A tryptophan at the very end of the chain is the most distinctive residue of this site, offering a binder a broad aromatic face. The target is a DUF4440 domain-containing protein from Actinomycetes, and the binder is a nanobody.

Target sequence: MTFTPSDEDITSVLDWFARWDALCAERDLEALADMAMFPVNAVTDGSAESWDRERFLRDFGAALGDGGLELRSTRSPLFLSADLVFVVTDAEFGSGAEAGSMRYGDLLVRKDGRWLYQTMAQGGW

Starting nanobody: QVQLQESGGGLVQAGGSLRLSCAASGNTYVLLMMGWYRQAPGKEREFVAAIMLMPFKKYADSVKGRFTISRDNAKNTVYLQMNSLKPEDTAVYYCASKRDTYWGQGTQVTVSS

Structure prediction before any mutation:
């Protein structure tokens, strides 16, 4: 049987991202790490790596920058099961002739009633 | 229009370090996907490192563990920290944006033995 998420299931994922985005803006790396299941996978074109907590705190923090970019993100959850969701984010930025967009994916796993970040996926390099 | 300007190249002894900078002007969103390439005389341009929005960093195998790419959004600048330099790292280093294939003019790095 195919799993069909409830409105509450969908809302729980979107609320998780709202919290994640807020913590990124605050640069609260320890709180972000507490929202992840380690190892976290980093997957891109032709490459895959697994990060432990120490590497996540170092490398995610270093790459996050000062958080000065304004992105307009739309999240589209695709539930693979009740406790496994792949989320596609369409991020838009800029305006007019310099407007652009990018797409990336995240895999979340629900464990003990909590969504945890497990895989980050971005391509196009 | 977007302009990319590299700086920080120079002559360094083997085992030394350099930090390259790539300053972007115009469209600040070009920093979302930025990379470094290098080209030695008589060779094809090769990938060195890239940094992306979902804070991935990607490195060529030949530089892993020695080079670090980073981004400072407030300064519209991407950096390449190059440590433990070897003579085979000698090349012109170019920064590039994934979007619209913008390229800088390059900065020379020469590593003497």
């Amino acid at each position: 049987m195919t799993f069909t998420p409830s409105d509450e299931d969908i809302t729980s994922v979107l609320d998780w991202f709202a919290r994640w985005d807020a913590l990124c803006a605050e640069r609260d790396l320890e709180a972000l790490a507490d929202m992840a299941m380690f190892p976290v996978n980093a997957v891109t074109d032709g490459s895959a790596e697994s990060w432990d907590r120490e590497r996540f705190l170092r490398d995610f923090g270093a790459a996050l920058g000062d958080g000065g970019l304004e992105l307009r993100s739309t999240r589209s959850p695709l539930f693979l099961s009740a406790d496994l969701v792949f989320v596609v984010t369409d991020a838009e930025f800029g305006s007019g002739a310099e407007a652009g967009s990018m797409r990336y994916g995240d895999l979340l796993v629900r464990k003990d009633g909590r969504w945890l970040y497990q895989t980050m996926a971005q391509g196009g390099w | 229009q977007v302009q990319l300007q590299e700086s920080g190249g120079g002559l360094v002894q083997a085992g030394g370090s350099l930090r390259l900078s790539c300053a972007a002007s115009g469209n600040t969103y070009v920093l979302l996907m930025m990379g470094w390439y290098r080209q030695a005389p008589g060779k094809e341009r090769e990938f060195v490192a890239a940094i992306m929005l979902m804070p991935f960093k990607k490195y060529a195998d030949s530089v892993k563990g020695r080079f670090t790419i980073s981004r400072d959004n407030a300064k519209n600048t991407v950096y390449l920290q190059m440590n433990s330099l070897k003579p085979e790292d000698t090349a012109v280093y170019y920064c590039a944006s994934k979007r619209d294939t913008y390229w800088g003019q390059g900065t020379q790095v020469t590593v003497s033995s």

Residues are numbered sequentially along each chain, not by an antibody scheme. In the starting model, that tryptophan, target Trp125, lies against binder Met33, Tyr37, Phe47, Ala50 and Lys98. The nanobody's CDR1 loop meets target Leu69 and Phe93, while CDR2 lies between a helix bearing target Phe60 and strands bearing target Tyr104 and Met120.

All structures and changes in binding are computational predictions, and none is confirmed by measurement. Each trial alters the running best, which is initially the starting nanobody.

## Trial 1: CDR3

Changing arginine 99 to tyrosine is predicted to be neutral for binding and is not kept. The arginine packs against target Phe93 and hydrogen bonds to the backbone of target Ala99, whereas the tyrosine only grazes target Gly124. Those arginine contacts appear dispensable.

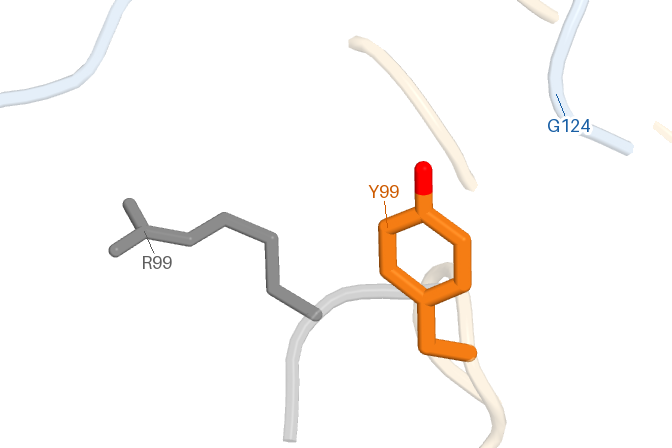
Arginine 99 to tyrosine near target Gly124, with the old side chain gray, the new one orange and target residues blue. The close-ups each come from a single predicted structure, whose polar contacts are dashed; the discussion ignores those that don't recur across predictions.

## Trial 2: CDR1 and CDR3

Changing leucine 32 to valine and serine 97 to threonine is likely neutral for binding, by prediction, and neither is kept. The shorter valine still reaches target Leu69 and Phe93, preserving the hydrophobic contact. Threonine, like serine, only skims target Trp125.

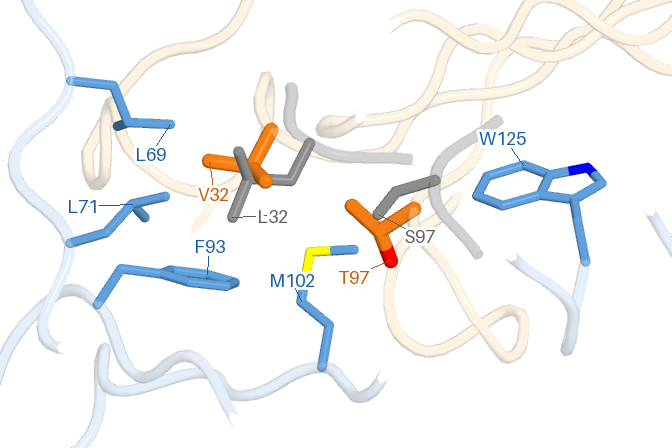
Leucine 32 to valine and serine 97 to threonine, with target Leu69, Phe93 and Trp125.

## Trial 3: CDR3

With alanine 96 changed to glycine and serine 97 to alanine, the binder is predicted to perform like the running best, which stands. Both positions lose a faint contact with target Trp125, and binder Phe47 stops packing against it. These contacts seem to contribute little.

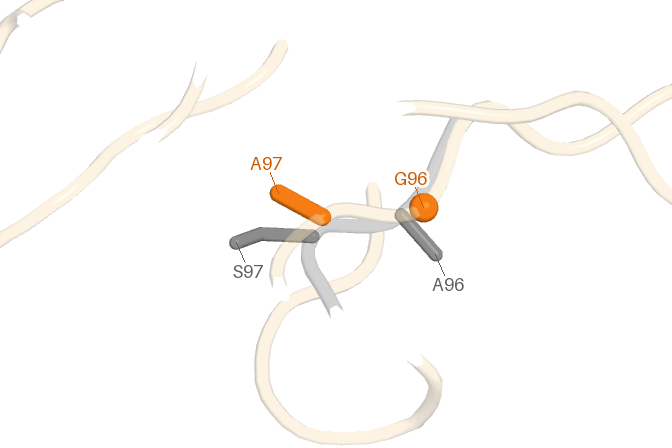
Alanine 96 to glycine and serine 97 to alanine, with no target residue close enough to draw.

## Trial 4: CDR1 and CDR2

Changing methionine 34 to alanine and methionine 54 to phenylalanine yields a binder predicted to grip the target more firmly, and it becomes the running best. Position 34 stays marginal to target Trp125. Position 54 gives up target Tyr104 and a backbone hydrogen bond to target Gln122, and packs instead against target Phe60. That aromatic pairing may help, but the two changes are not tested separately.

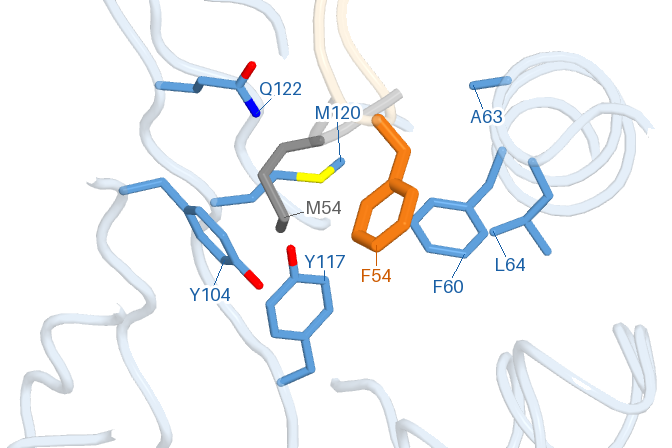
Methionine 54 to phenylalanine, with target Phe60, Tyr104 and Gln122.

## Trial 5: CDR2

Were leucine 53 changed to isoleucine, the predicted result would be no change in binding, so leucine stays. Leucine touches target Leu71, Met102 and Tyr104 and makes a backbone hydrogen bond to target Gln122. Isoleucine retains only target Met102, suggesting that an exact fit is unnecessary here.

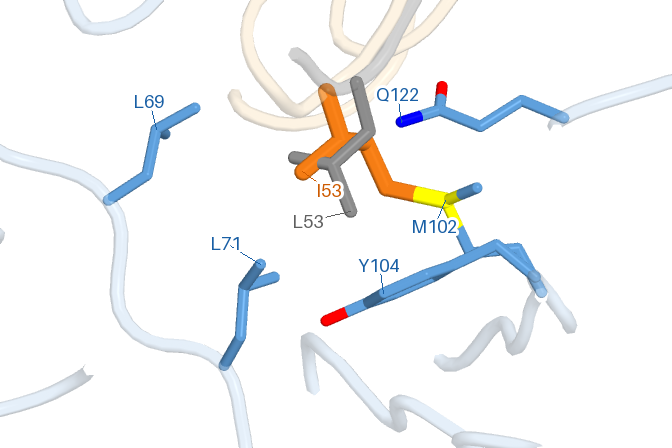
Leucine 53 to isoleucine, with target Leu71, Met102, Tyr104 and Gln122.

## Trial 6: CDR2

Changing leucine 53 to valine and proline 55 to threonine is computed to be neutral for binding, and the pair is dropped. Valine, like isoleucine, keeps only target Met102. Threonine holds the proline's contact with target Ala63 but trades target Trp51 and Phe60 for a hydrogen bond to the backbone of target Asp59, which may compensate.

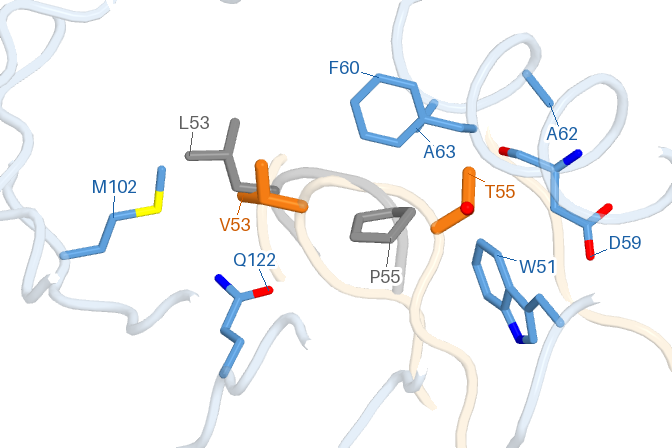
Leucine 53 to valine and proline 55 to threonine, with target Asp59, Phe60, Ala63 and Met102.

## Trial 7: CDR1

Changing asparagine 27 to leucine and alanine 34 to tyrosine is predicted to be detrimental relative to the running best, and both are discarded. Leucine largely loses the asparagine's contact with target Glu98, although binder Thr28 and Tyr29 engage that glutamate instead. Tyr34 remains peripheral to target Trp125. The contacts do not clearly explain the loss.

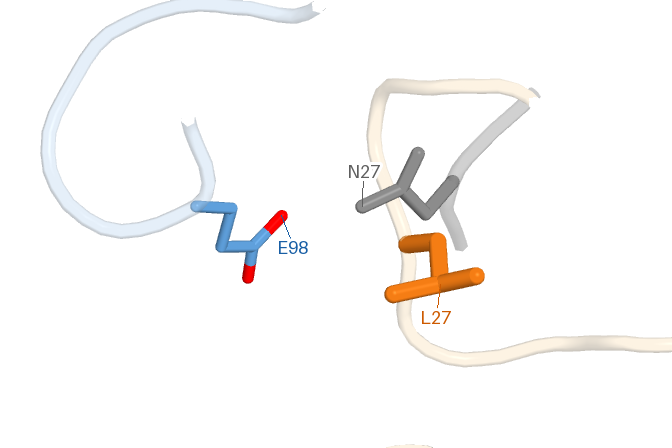
Asparagine 27 to leucine beside target Glu98.

## Trial 8: CDR1

With methionine 33 changed to asparagine, the binder is expected to match the running best, and methionine stays. The shorter, polar side chain keeps target Trp125 but no longer reaches target Met102. A new backbone hydrogen bond from binder Thr28 to target Glu98 may offset this.

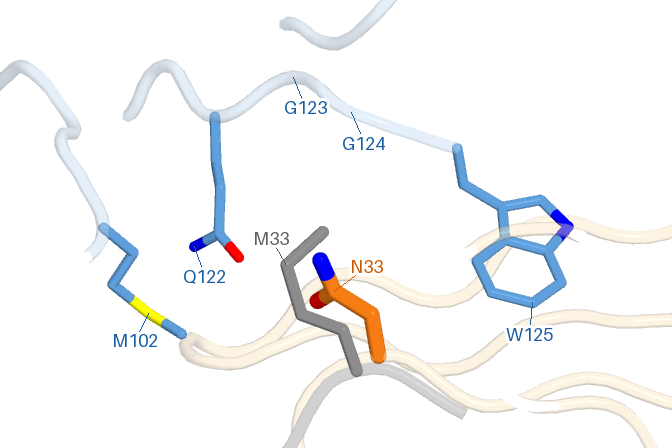
Methionine 33 to asparagine, with target Met102 and Trp125.

## Trial 9: CDR2

Changing leucine 53 to tyrosine and phenylalanine 54 to tryptophan yields a binder predicted to hold the target just as firmly, and neither is adopted. Tyrosine reproduces the leucine's contacts. Tryptophan keeps target Phe60, adding target Tyr104 and a backbone hydrogen bond to target Gln122. Larger rings evidently fit without a net benefit.

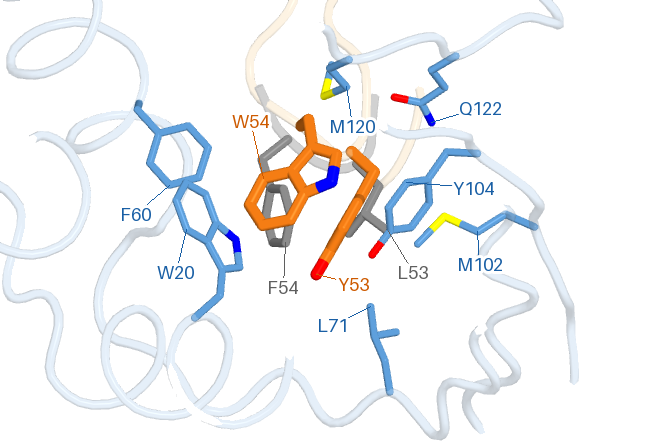
Leucine 53 to tyrosine and phenylalanine 54 to tryptophan, with target Phe60, Leu71, Tyr104 and Gln122.

## Trial 10: CDR2

Were phenylalanine 54 changed to glutamine and lysine 57 to proline, the predicted result would be a large improvement in binding, and this design becomes the running best. Glutamine leaves target Phe60 to lie against target Tyr104, Met120 and Gln122. It hydrogen bonds to target Asp106 and Tyr117, and through its backbone to Gln122. Its amide can both donate and accept hydrogen bonds, which plausibly suits these polar groups better than a ring does.

Proline replaces a glancing contact at target Ala62 with packing against target Trp51 and Asp59, and may also stiffen the loop. Binder Tyr37 gains a hydrogen bond to target Trp125. The credit belongs to the pair, since neither change is isolated.

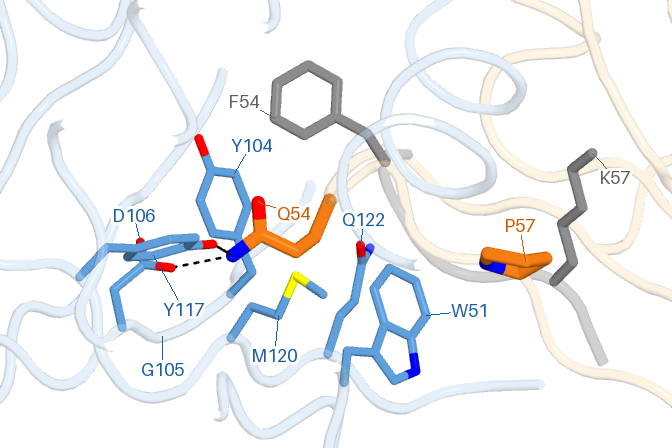
Phenylalanine 54 to glutamine and lysine 57 to proline, with target Trp51, Tyr104, Asp106, Tyr117 and Gln122.

## Trial 11: CDR1 and CDR2

Changing tyrosine 29 to arginine and phenylalanine 56 to tyrosine is predicted to be unfavorable for binding, and both are discarded. Arginine makes no stable contact, abandoning the largely nonpolar patch of target Leu69, Phe93 and Gly94. Tyr56 shifts away from target Val43 and Thr44 and hydrogen bonds to target Tyr117, while binder Gln54 loses its bond to that residue. Either change could be responsible.

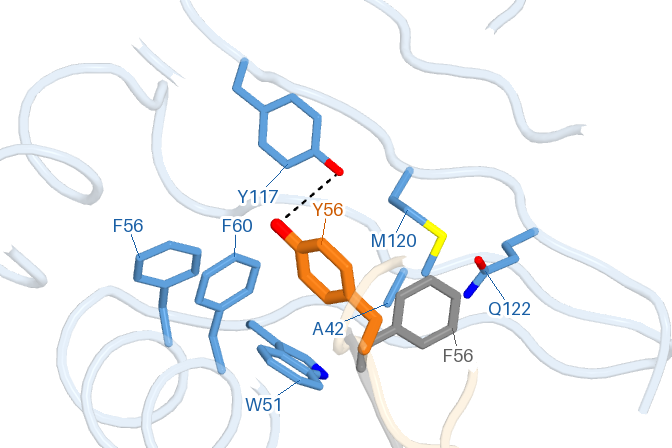
Phenylalanine 56 to tyrosine, with target Ala42, Trp51, Phe60, Tyr117 and Met120.

## Trial 12: CDR2

Changing phenylalanine 56 to asparagine is predicted to be beneficial for binding, and the variant becomes the running best. The ring's broad packing, which includes target Val43, Thr44 and Trp51, shrinks to target Ala42 and Met120. In exchange, asparagine hydrogen bonds to the backbones of target Val43 and Met120. A compact amide appears to suit these strands better than an aromatic ring, even though binder Gln54 again loses its bond to target Tyr117.

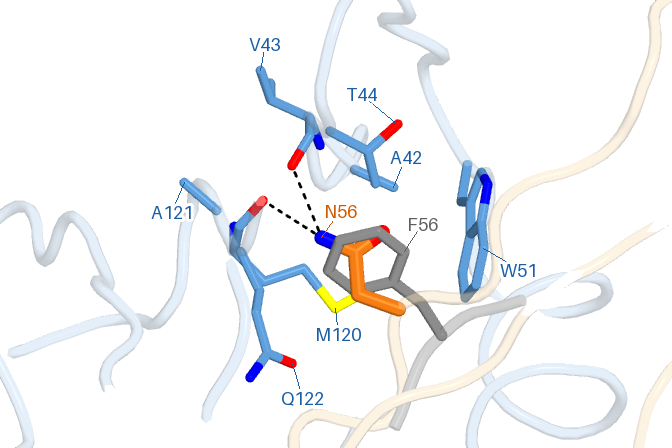
Phenylalanine 56 to asparagine, with target Ala42, Val43, Trp51 and Met120.

## Trial 13: CDR1

With tyrosine 29 changed to phenylalanine, the binder is modelled as performing like the running best, so tyrosine stays. The ring remains on target Phe93 and Gly94 while losing target Leu69 and Glu98. The hydroxyl therefore seems unnecessary.

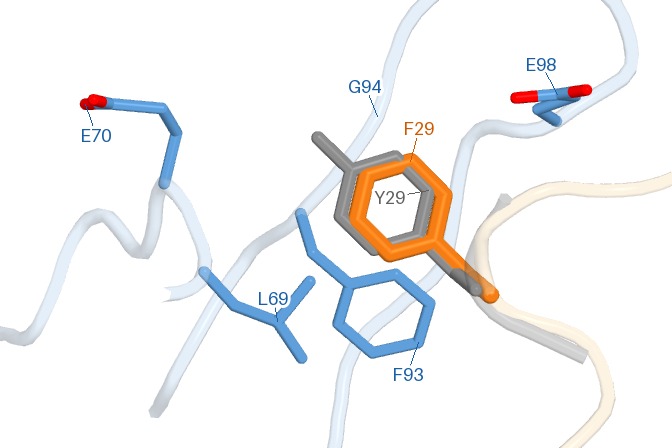
Tyrosine 29 to phenylalanine, with target Leu69, Phe93, Gly94 and Glu98.

## Trial 14: CDR2

Changing proline 55 to methionine yields a binder predicted to grip the target far less firmly, and proline is retained. Proline sits against target Phe60, Ala63 and Leu64 on the helix. Methionine moves to target Ala42, Thr44, Met120 and Gln122, and binder Leu53 loses target Tyr104. The long side chain probably rearranges the loop, intruding on the surface used by binder Gln54 and Asn56.

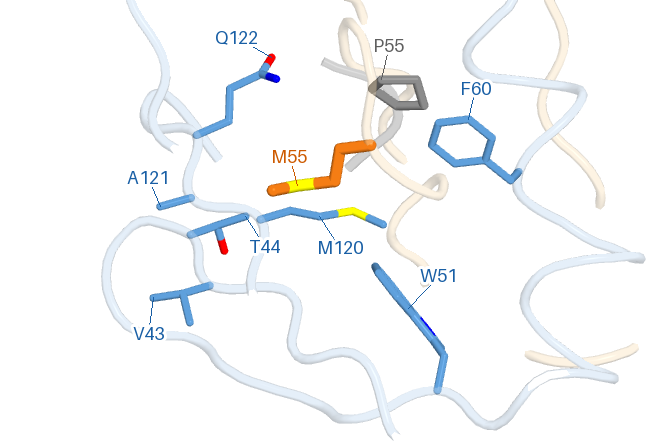
Proline 55 to methionine, with target Thr44, Phe60, Met120 and Gln122.

## Trial 15: CDR1 and CDR3

Were asparagine 27 changed to lysine and arginine 99 to asparagine, no change in binding would be expected, and neither is kept. Lysine lies against target Glu98 as the asparagine does, without forming a salt bridge. Position 99 loses its current contact with target Trp125, again at little apparent cost.

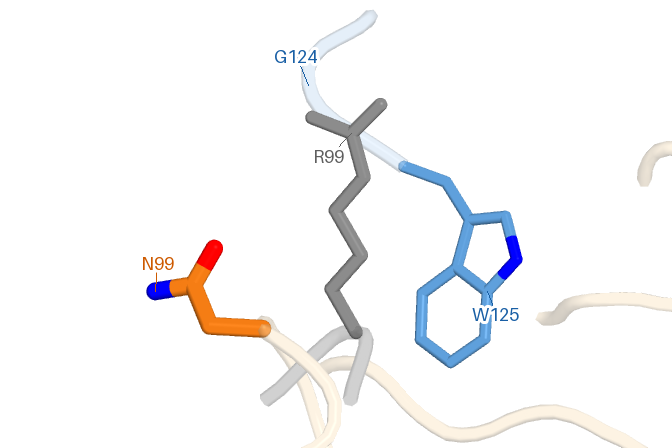
Arginine 99 to asparagine, with target Gly124 and Trp125.

## Trial 16: CDR1 and CDR2

Changing tyrosine 29 to phenylalanine and leucine 53 to arginine is computed to be unfavorable for binding, and the pair is dropped. Phe29 still covers target Phe93 and Gly94. Arginine keeps target Leu71 and Met102 and adds a backbone hydrogen bond to target Gln122, but loses target Tyr104. Because the phenylalanine change alone is predicted to be neutral, the arginine is the likelier cause, perhaps by placing a charge among hydrophobic side chains.

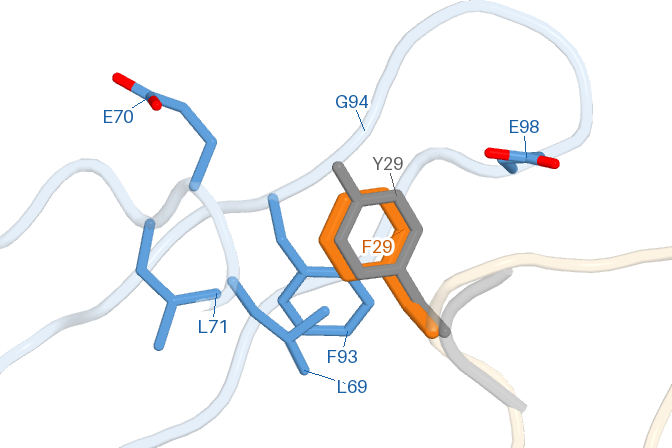
Tyrosine 29 to phenylalanine, with target Leu69, Leu71, Phe93 and Gly94.

## Trial 17: CDR2

Changing proline 55 to phenylalanine is predicted to be detrimental to binding, so proline stays. Both residues touch target Phe60, Ala63 and Leu64, so these contacts do not explain the loss. Framework hydrogen bonds around target Asp66 rearrange, and binder Met52 loses target Gly123. As with methionine, extra bulk may disturb the fit.

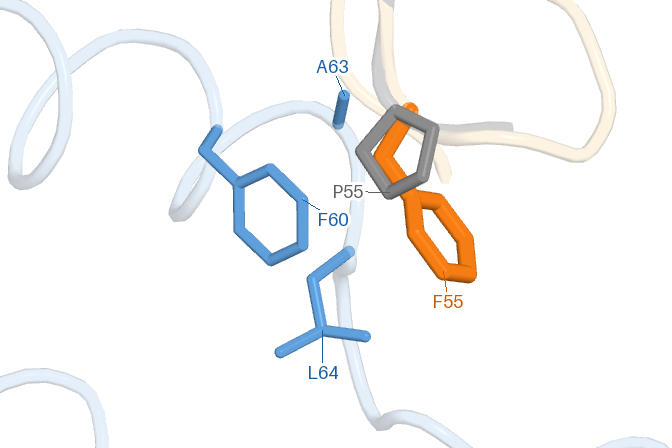
Proline 55 to phenylalanine, with target Phe60, Ala63 and Leu64.

## Trial 18: CDR1 and CDR3

With threonine 28 changed to arginine and arginine 99 to tyrosine, the binder is predicted to perform like the running best, which stands. Position 28 bonds to target Glu98 through its backbone, which either residue can supply. Tyr99 exchanges target Trp125 for packing on target Met102 and a hydrogen bond to the backbone of target Ser101, apparently an even trade.

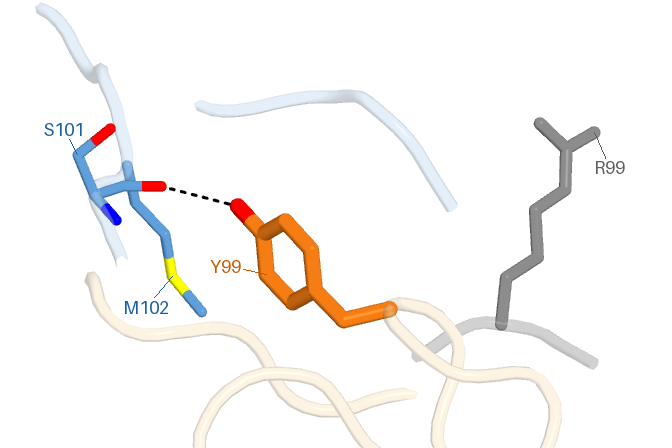
Arginine 99 to tyrosine, with target Ser101 and Met102.

## Trial 19: CDR2

Changing alanine 50 to leucine and lysine 58 to aspartate yields a binder expected to grip the target just as firmly, and neither is adopted. Leucine keeps the contact with target Trp125, but binder Phe47 and Met52 lose theirs. Aspartate gives up target Thr44 and Asp45 and hydrogen bonds to target Ser47, a gain possibly offset by the like charge of nearby target Glu49.

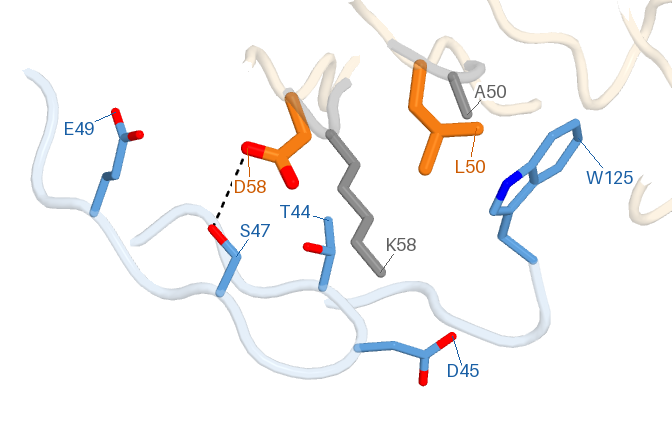
Alanine 50 to leucine and lysine 58 to aspartate, with target Asp45, Ser47, Glu49 and Trp125.

## The final design

The best design overall comes from trial 12. It carries methionine 34 to alanine, methionine 54 to glutamine, phenylalanine 56 to asparagine and lysine 57 to proline. It is predicted to bind far better than the starting nanobody, and its interface is modelled with confidence.

Final nanobody: QVQLQESGGGLVQAGGSLRLSCAASGNTYVLLMAGWYRQAPGKEREFVAAIMLQPNPKYADSVKGRFTISRDNAKNTVYLQMNSLKPEDTAVYYCASKRDTYWGQGTQVTVSS

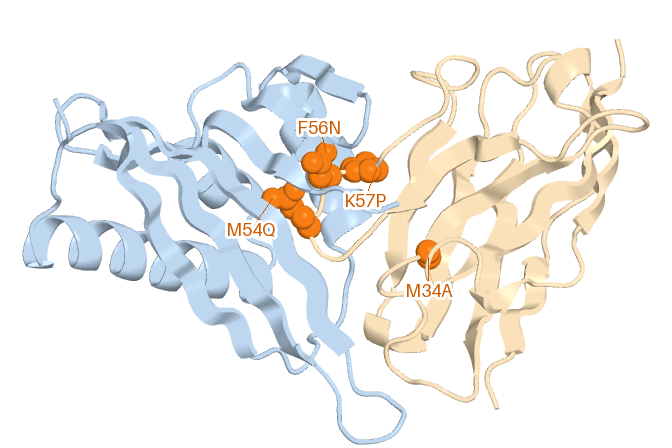
The final complex, with the target pale blue, the binder pale orange and side chains that differ from the start as orange spheres.

## What the target favors

The predictions place the most influential positions in CDR2. They favor glutamine at binder position 54, bonding to target Asp106 and the backbone of target Gly105, Ala121 and Gln122, together with proline at 57 against target Trp51. At 56 they favor asparagine, which bonds to the backbone of target Val43 and Met120. Position 55 appears to need a compact residue against the helix, with proline retained and threonine tolerated in an earlier design.

Around this core, the predictions favor an uncharged, largely hydrophobic side chain at binder position 53 and an aromatic ring at 29 against target Phe93. Binder Met33, Tyr37, Phe47, Ala50 and Met52 surround target Trp125, although no trial tests the importance of that cluster as a whole. The changes tried in CDR3 make little predicted difference.

The predictions argue most clearly against bulky residues at binder position 55 and, less directly, against arginine at 53. Arginine 29 with tyrosine 56, and leucine 27 with tyrosine 34, are disfavored as pairs. Overall, they favor well-placed amides against the target's strands over added aromatic bulk.